Target: Lsr2-like protein from Streptosporangiales.

Target sequence: MATKVVLVDDIDGHEGEDVAKRDFEVAGAQFTIDLGDANYKKLTEVLEALAPYLEKATTVKRATRARKSADAAPRLRGYSNTDVRQWAQAQGIELSERGKIPDEVYEQFIAAHPDAKPEG

Starting binder sequence: SMAFERVADEVRAIIDNGGGMSRELWEDLLFLARFARVAFRKSGASRRARRRMERNIRSIRRKIAAH

Structure prediction before any mutation:
């Protein structure tokens, strides 16, 4: 015996076989809502259009949370500060084991590693 | 969890900082806020979170009406 469940789009109230449970993530929060195809597509497009604004707010929040450890935070995509220090040591560059890596050292590292990208 | 309040805060932050947004983008924000309001009710968000989102929706509508 088969059971057919007909869902109702939570936004416009229509019933249809295109209405399904859809999961979304906004600002780190998970949501579940029943949407037809049209409203699901629109929500996806809206989230893409607003992503720069949502990401800007999230980025500010992450920067504030990380300011105590700004010197320890990665400044390069794909490489850690430990990687930069180890490379610098191999180059004969004097660095403390703790504290800030000079910007000049990062510039030399980037010149030697074309796949490195600055964060921000 | 505090997830629903985080979303309401993010929407509010866009409202407060979105002075250069186009009318279309304000309408997109309204659409998102309406989706979030429905999701809040289905997921058992606190009354405080739901009321905050309702206030956000009213603010967005005022911005659209001003364009």
């Amino acid at each position: 015996m088969a059971t057919k469940v007909v869902l109702v789009d939570d936004i416009d109230g229509h019933e249809g076989e295109d209405v399904a449970k859809r999961d979304f993530e906004v600002a780190g929060a998970q949501f579940t809502i029943d949407l037809g195809d049209a409203n699901y597509k629109k929500l996806t497009e809206v989230l893409e259009a607003l992503a720069p604004y949502l990401e800007k707010a999230t980025t500010v929040k992450r920067a504030t949370r990380a300011r105590k450890s700004a010197d320890a935070a990665p400044r390069l995509r794909g490489y850690s500060n430990t990687d930069v220090r180890q490379w610098a040591q191999a180059q004969g560059i004097e660095l403390s084991e703790r504290g800030k890596i000079p910007d000049e050292v990062y510039e030399q590292f980037i010149a030697a590693h074309p796949d490195a990208k600055p964060e921000g | 969890s505090m997830a629903f309040e985080r979303v309401a805060d993010e929407v509010r932050a866009i409202i407060d900082n979105g002075g250069g947004m186009s009318r279309e983008l304000w309408e997109d924000l309204l659409f998102l806020a309406r989706f979030a309001r429905v999701a809040f009710r289905k997921s058992g968000a606190s009354r405080r979170a739901r009321r905050r989102m309702e206030r956000n929706i009213r603010s967005i509508r005022r911005k659209i009406a001003a364009h």

All structures and binding outcomes below came from computational models of the complex, and none was measured.

## Design 1: position 10

The starting binder served as the first reference, and the first mutation was E to T at position 10. In the binder's first helix, E10 lay against target A27. The variant was predicted to bind more avidly and became the reference. T10 touched the same alanine, so the contacts did not explain the gain, though a short, uncharged side chain may have suited this small nonpolar partner.

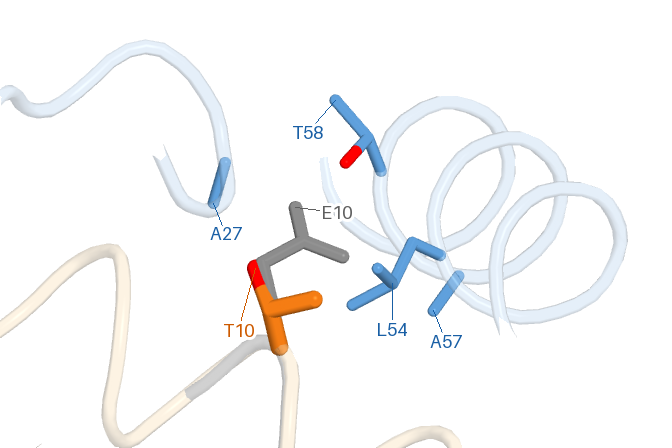
E to T at binder position 10, with the old binder laid onto the new pose, showing the old side chain in gray, the new in orange, and target A27, L54, A57 and T58 in blue. The close-ups each come from a single predicted structure, whose polar contacts are dashed; the description keeps to bonds found in a majority of the models.

## Design 2: position 32

The mutation was L to R at position 32, in the second helix, where leucine nestled among target V26, L47 and L50. The result was predicted to be a far poorer binder than the reference. No reliable pose emerged, so the new contacts were unknown. A long, charged side chain probably could not be accommodated in this hydrophobic patch.

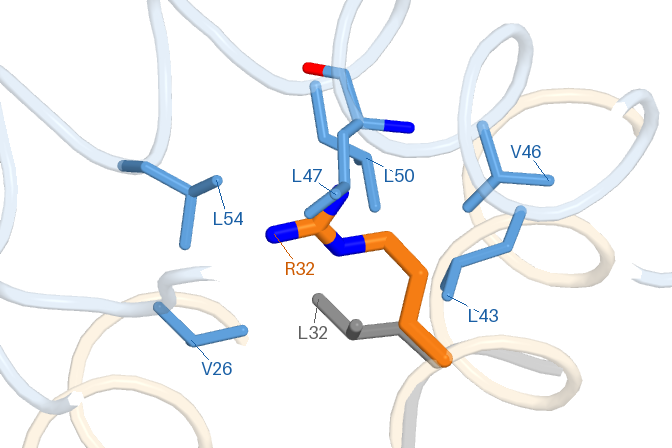
L to R at binder position 32, laid onto the earlier design's pose, with target V26, L47 and L50.

## Design 3: position 32

L to E at position 32 put an acid in place of the leucine facing target V26, L47 and L50. In the predictions, this binder greatly underperformed the reference. E32 kept only L50, and binder F31 lost target L43, although binder I14 gained target A57. Lost nonpolar contact and the cost of burying a charge were the likely causes.

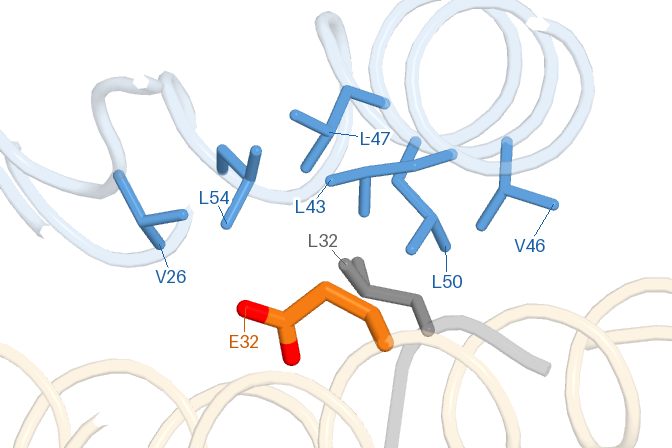
L to E at binder position 32, with target V26, L43, L47 and L50.

## Design 4: positions 13 and 28

This design combined A to D at position 13 with D to Y at position 28. Binder A13 had touched target A57, and binder D28 had rested on target V46 and L50. The modelled hold on the target was neither tighter nor looser, and the reference stayed.

D13 formed a salt bridge with target K61, and Y28 spread across target K42, V46, A49 and L50, while binder L32 lost target L47. The two mutations may each have mattered little, or their effects may have cancelled.

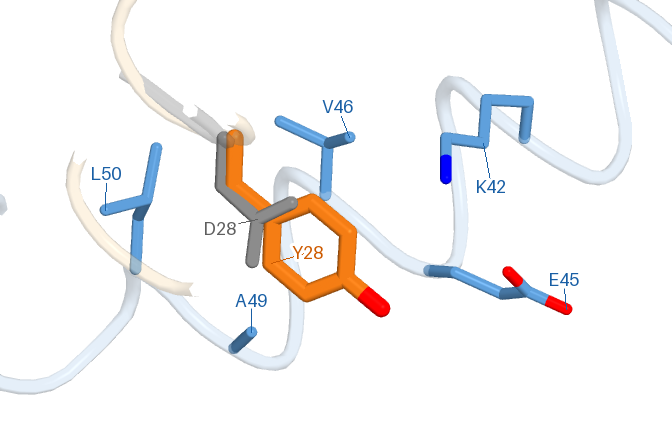
D to Y at binder position 28, with target K42, V46, A49 and L50.

## Design 5: positions 32 and 42

L to Q at position 32 came with K to R at position 42. The leucine had contacted target V26, L47 and L50, and the lysine had made salt bridges with target D10 and D34. Together, the mutations were expected to lower affinity sharply.

The binder could not be placed with confidence. Neither mutation was tested alone, but the earlier results at position 32 pointed to the glutamine, suggesting that even an uncharged polar group was unwelcome there.

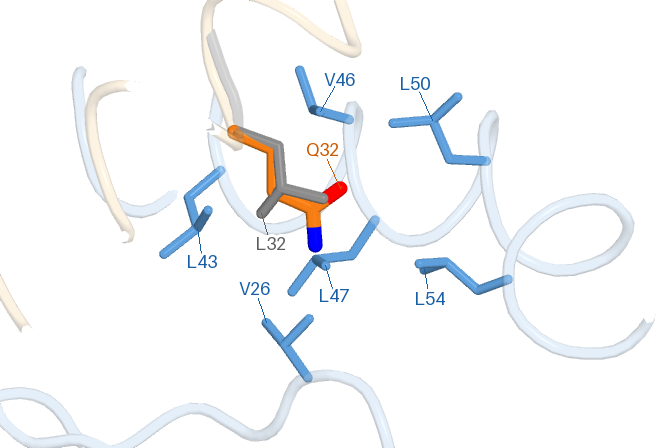
L to Q at binder position 32, laid onto the earlier design's pose, with target V26, L47 and L50.

## Design 6: position 14

I to Y at position 14 replaced a first-helix residue that sat against target Y53 and L54. The variant was predicted to bind less avidly than the reference. Y14 kept both partners, hydrogen-bonded to their backbones and reached target A57, so the contacts alone did not account for the decline. Fitting the larger ring and stripping water from its hydroxyl may have cost more than the new bonds returned.

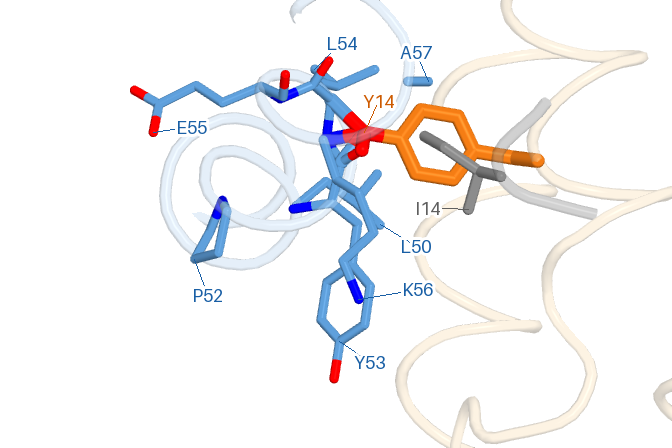
I to Y at binder position 14, with target Y53, L54 and A57.

## Design 7: position 42

The mutation was K to I at position 42, in the second helix. The lysine had leaned on target D10 and paired its charge with both D10 and D34. This binder was expected to be on par with the reference, which was kept. I42 still touched D10 but could form no salt bridges. Those bridges apparently added little, as is common when water competes for the charged groups.

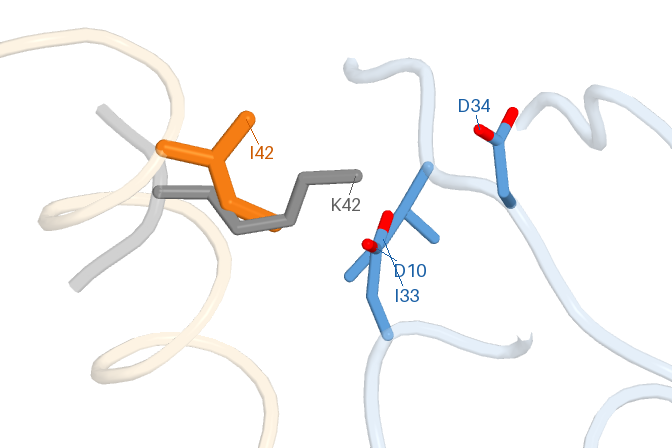
K to I at binder position 42, with target D10, I33 and D34.

## Design 8: position 9

D to Y at position 9 changed a first-helix residue that only grazed target K61. The binder bearing it performed like the reference in the predictions, and the mutation was not carried forward. Y9 found no lasting partner on the target, probably because it lay too far toward the rim of the interface.

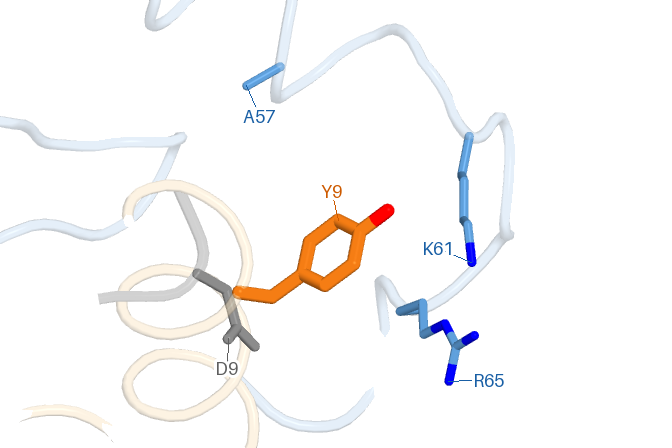
D to Y at binder position 9, with target A57, K61 and R65.

## Design 9: position 35

F to T at position 35 put a small side chain in the second helix, where a ring had met target I11 and L43. The predicted hold on the target became much tighter, and this design, carrying T10 and T35, became the reference.

T35 kept both partners and added target F24. Binder F31 gained target I11 and binder A39 gained target F24, while binder V38 lost target I11. The phenylalanine may have been too bulky, and its removal may have let the helix settle more closely against the target.

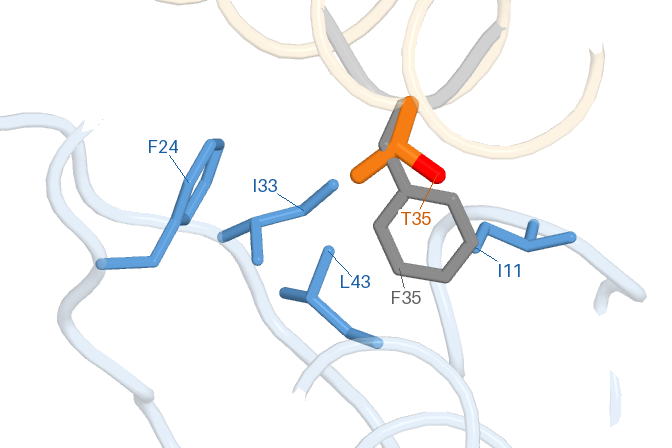
F to T at binder position 35, with the old binder laid onto the new pose, beside target I11, F24, I33 and L43.

## Design 10: position 28

The mutation was D to P at position 28, where aspartate lay against target V46 and L50. It was expected to lower affinity relative to the reference. P28 touched only V46, and binder L25 lost target A49. Proline lacks the backbone NH needed for a helical hydrogen bond, so it probably distorted the second helix in a way that tyrosine at this position had not.

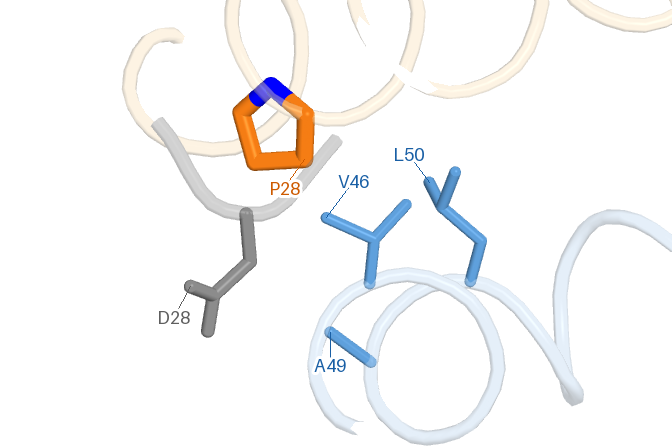
D to P at binder position 28, with target V46, A49 and L50.

## Design 11: positions 31 and 59

F to D at position 31 was paired with S to Y at position 59. Binder F31, in the second helix, had covered target I11, K42, L43 and V46, whereas binder S59, in the third, had no persistent target contact. The pair was predicted to make a poorer binder than the reference.

D31 exchanged the ring's contacts for a salt bridge with target K42, and binder T35 lost target I11. Y59 did not engage the target. The missing ring was the more plausible cause, though this design did not separate the mutations.

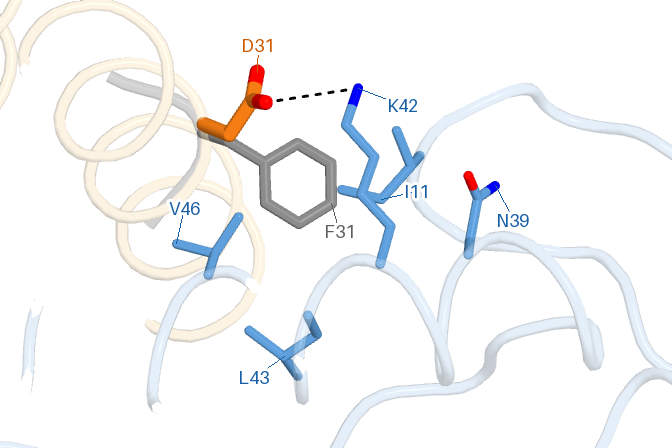
F to D at binder position 31, with target I11, K42, L43 and V46.

## Design 12: position 31

F to M at position 31 offered a flexible nonpolar chain in place of the ring lying on target I11, K42, L43 and V46. This binder was predicted to underperform the reference. M31 kept all those partners except I11, and binder D28 gained a salt bridge with target K42. Both replacements at position 31 lost target I11, suggesting that the ring's breadth mattered as well as its hydrophobicity.

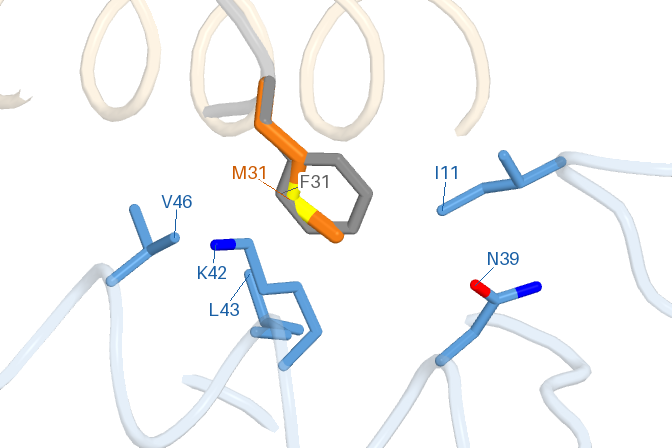
F to M at binder position 31, with target I11, K42, L43 and V46.

## Design 13: positions 7 and 25

V to L at position 7 and L to F at position 25 enlarged nonpolar residues in the first and second helices. The valine had touched target V26 and F31, and the leucine target A49 and Y53. The computed hold on the target was looser than the reference's.

L7 kept the same partners, while F25 stayed on target Y53 and traded A49 for L50. Binder T10 lost target A27, and binder A39 lost target F31. Added bulk at either position may have nudged the helices away from the target.

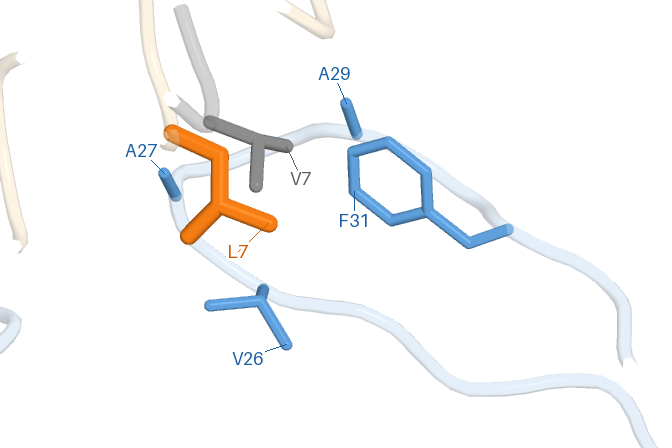
V to L at binder position 7, with target V26, A27, A29 and F31.

## Design 14: positions 4 and 13

This design carried F to H at position 4 and A to Y at position 13, both in the first helix. The phenylalanine had contacted target F31, and the alanine target A57. The pair was expected to raise affinity, and both mutations joined T10 and T35 in the new reference.

H4 stayed against target F31, while Y13 kept target A57 and extended to V60. The tyrosine's longer reach along the target helix was a plausible benefit, but neither mutation could be credited alone.

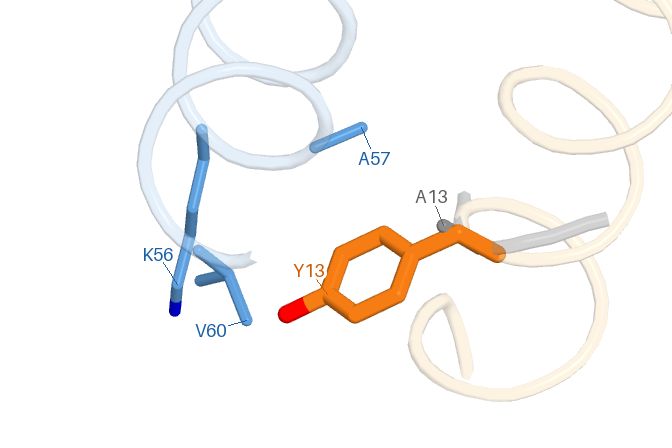
A to Y at binder position 13, with target K56, A57 and V60.

## Design 15: position 28

D to M at position 28 removed the charge from a residue bordering target V46 and L50. The variant was predicted to bind about as well as the reference and was not adopted. M28 kept V46 and touched target A49 instead of L50. Taken with the tyrosine and proline designs, this suggested that the position accepted varied side chains as long as they suited a helix.

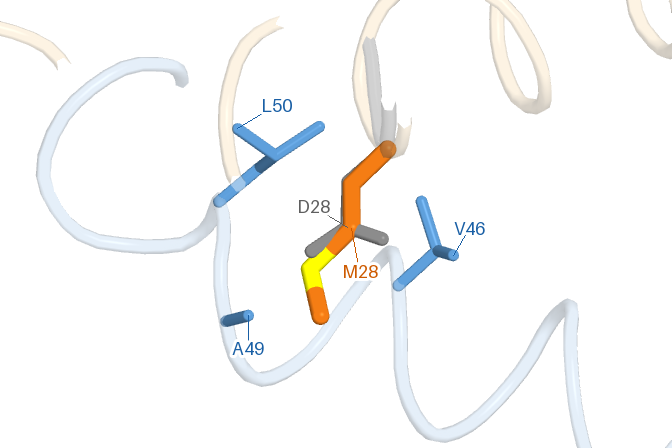
D to M at binder position 28, with the old binder laid onto the new pose, beside target V46, A49 and L50.

## Design 16: position 32

The mutation was L to W at position 32, where the reference's leucine touched target L47 and L50. The result was expected to be a poorer binder than the reference.

W32 reached target F24, V26, F31, L43, L47 and L50. However, binder H4 lost target F31, binder V7 lost target V26, and binder T10 moved from target A27 to A57. The large ring probably suited the hydrophobic patch better than the polar replacements had, but displaced the first helix.

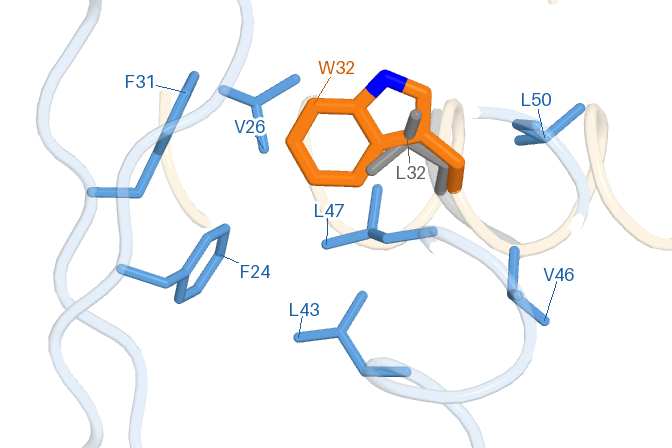
L to W at binder position 32, with target F24, V26, F31, L43, L47 and L50.

## Overall best and what the predictions favored

Design 14 ranked highest and was predicted to bind far better than the starting binder. It carried F to H at position 4, E to T at position 10, A to Y at position 13 and F to T at position 35.

Final binder sequence: SMAHERVADTVRYIIDNGGGMSRELWEDLLFLARTARVAFRKSGASRRARRRMERNIRSIRRKIAAH

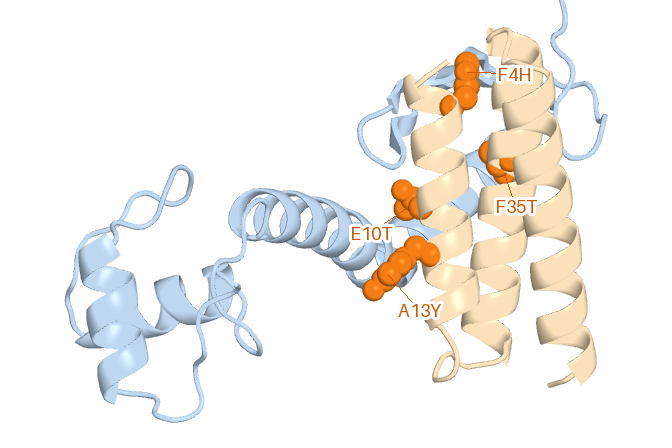
The whole final complex, with the target in pale blue, the binder in pale orange and the side chains that differ from the start as orange spheres.

The final interface was modelled with confidence and was largely nonpolar. On the binder's second helix, the predictions favored a medium aliphatic residue, L32, against target L47 and L50, and an aromatic ring at position 31 across target I11, K42, L43 and V46. They strongly preferred a small threonine to phenylalanine at position 35, facing target I11, F24 and L43.

On the first helix, they favored a short, uncharged T10 beside target A27 and an aliphatic I14 on target Y53 and L54. Binder H4 and Y13 were favored as a pair, and binder V7 and L25 fared better than their jointly enlarged replacements. Binder positions 9, 28 and 42 allowed more freedom, and salt bridges appeared to contribute little.

The predictions argued against charged or polar residues at binder position 32, loss of the ring at 31, proline at 28, and larger aromatics at 14 or 32. Overall, they favored side chains sized to let both helices sit against the target together, even over those that touched more target residues.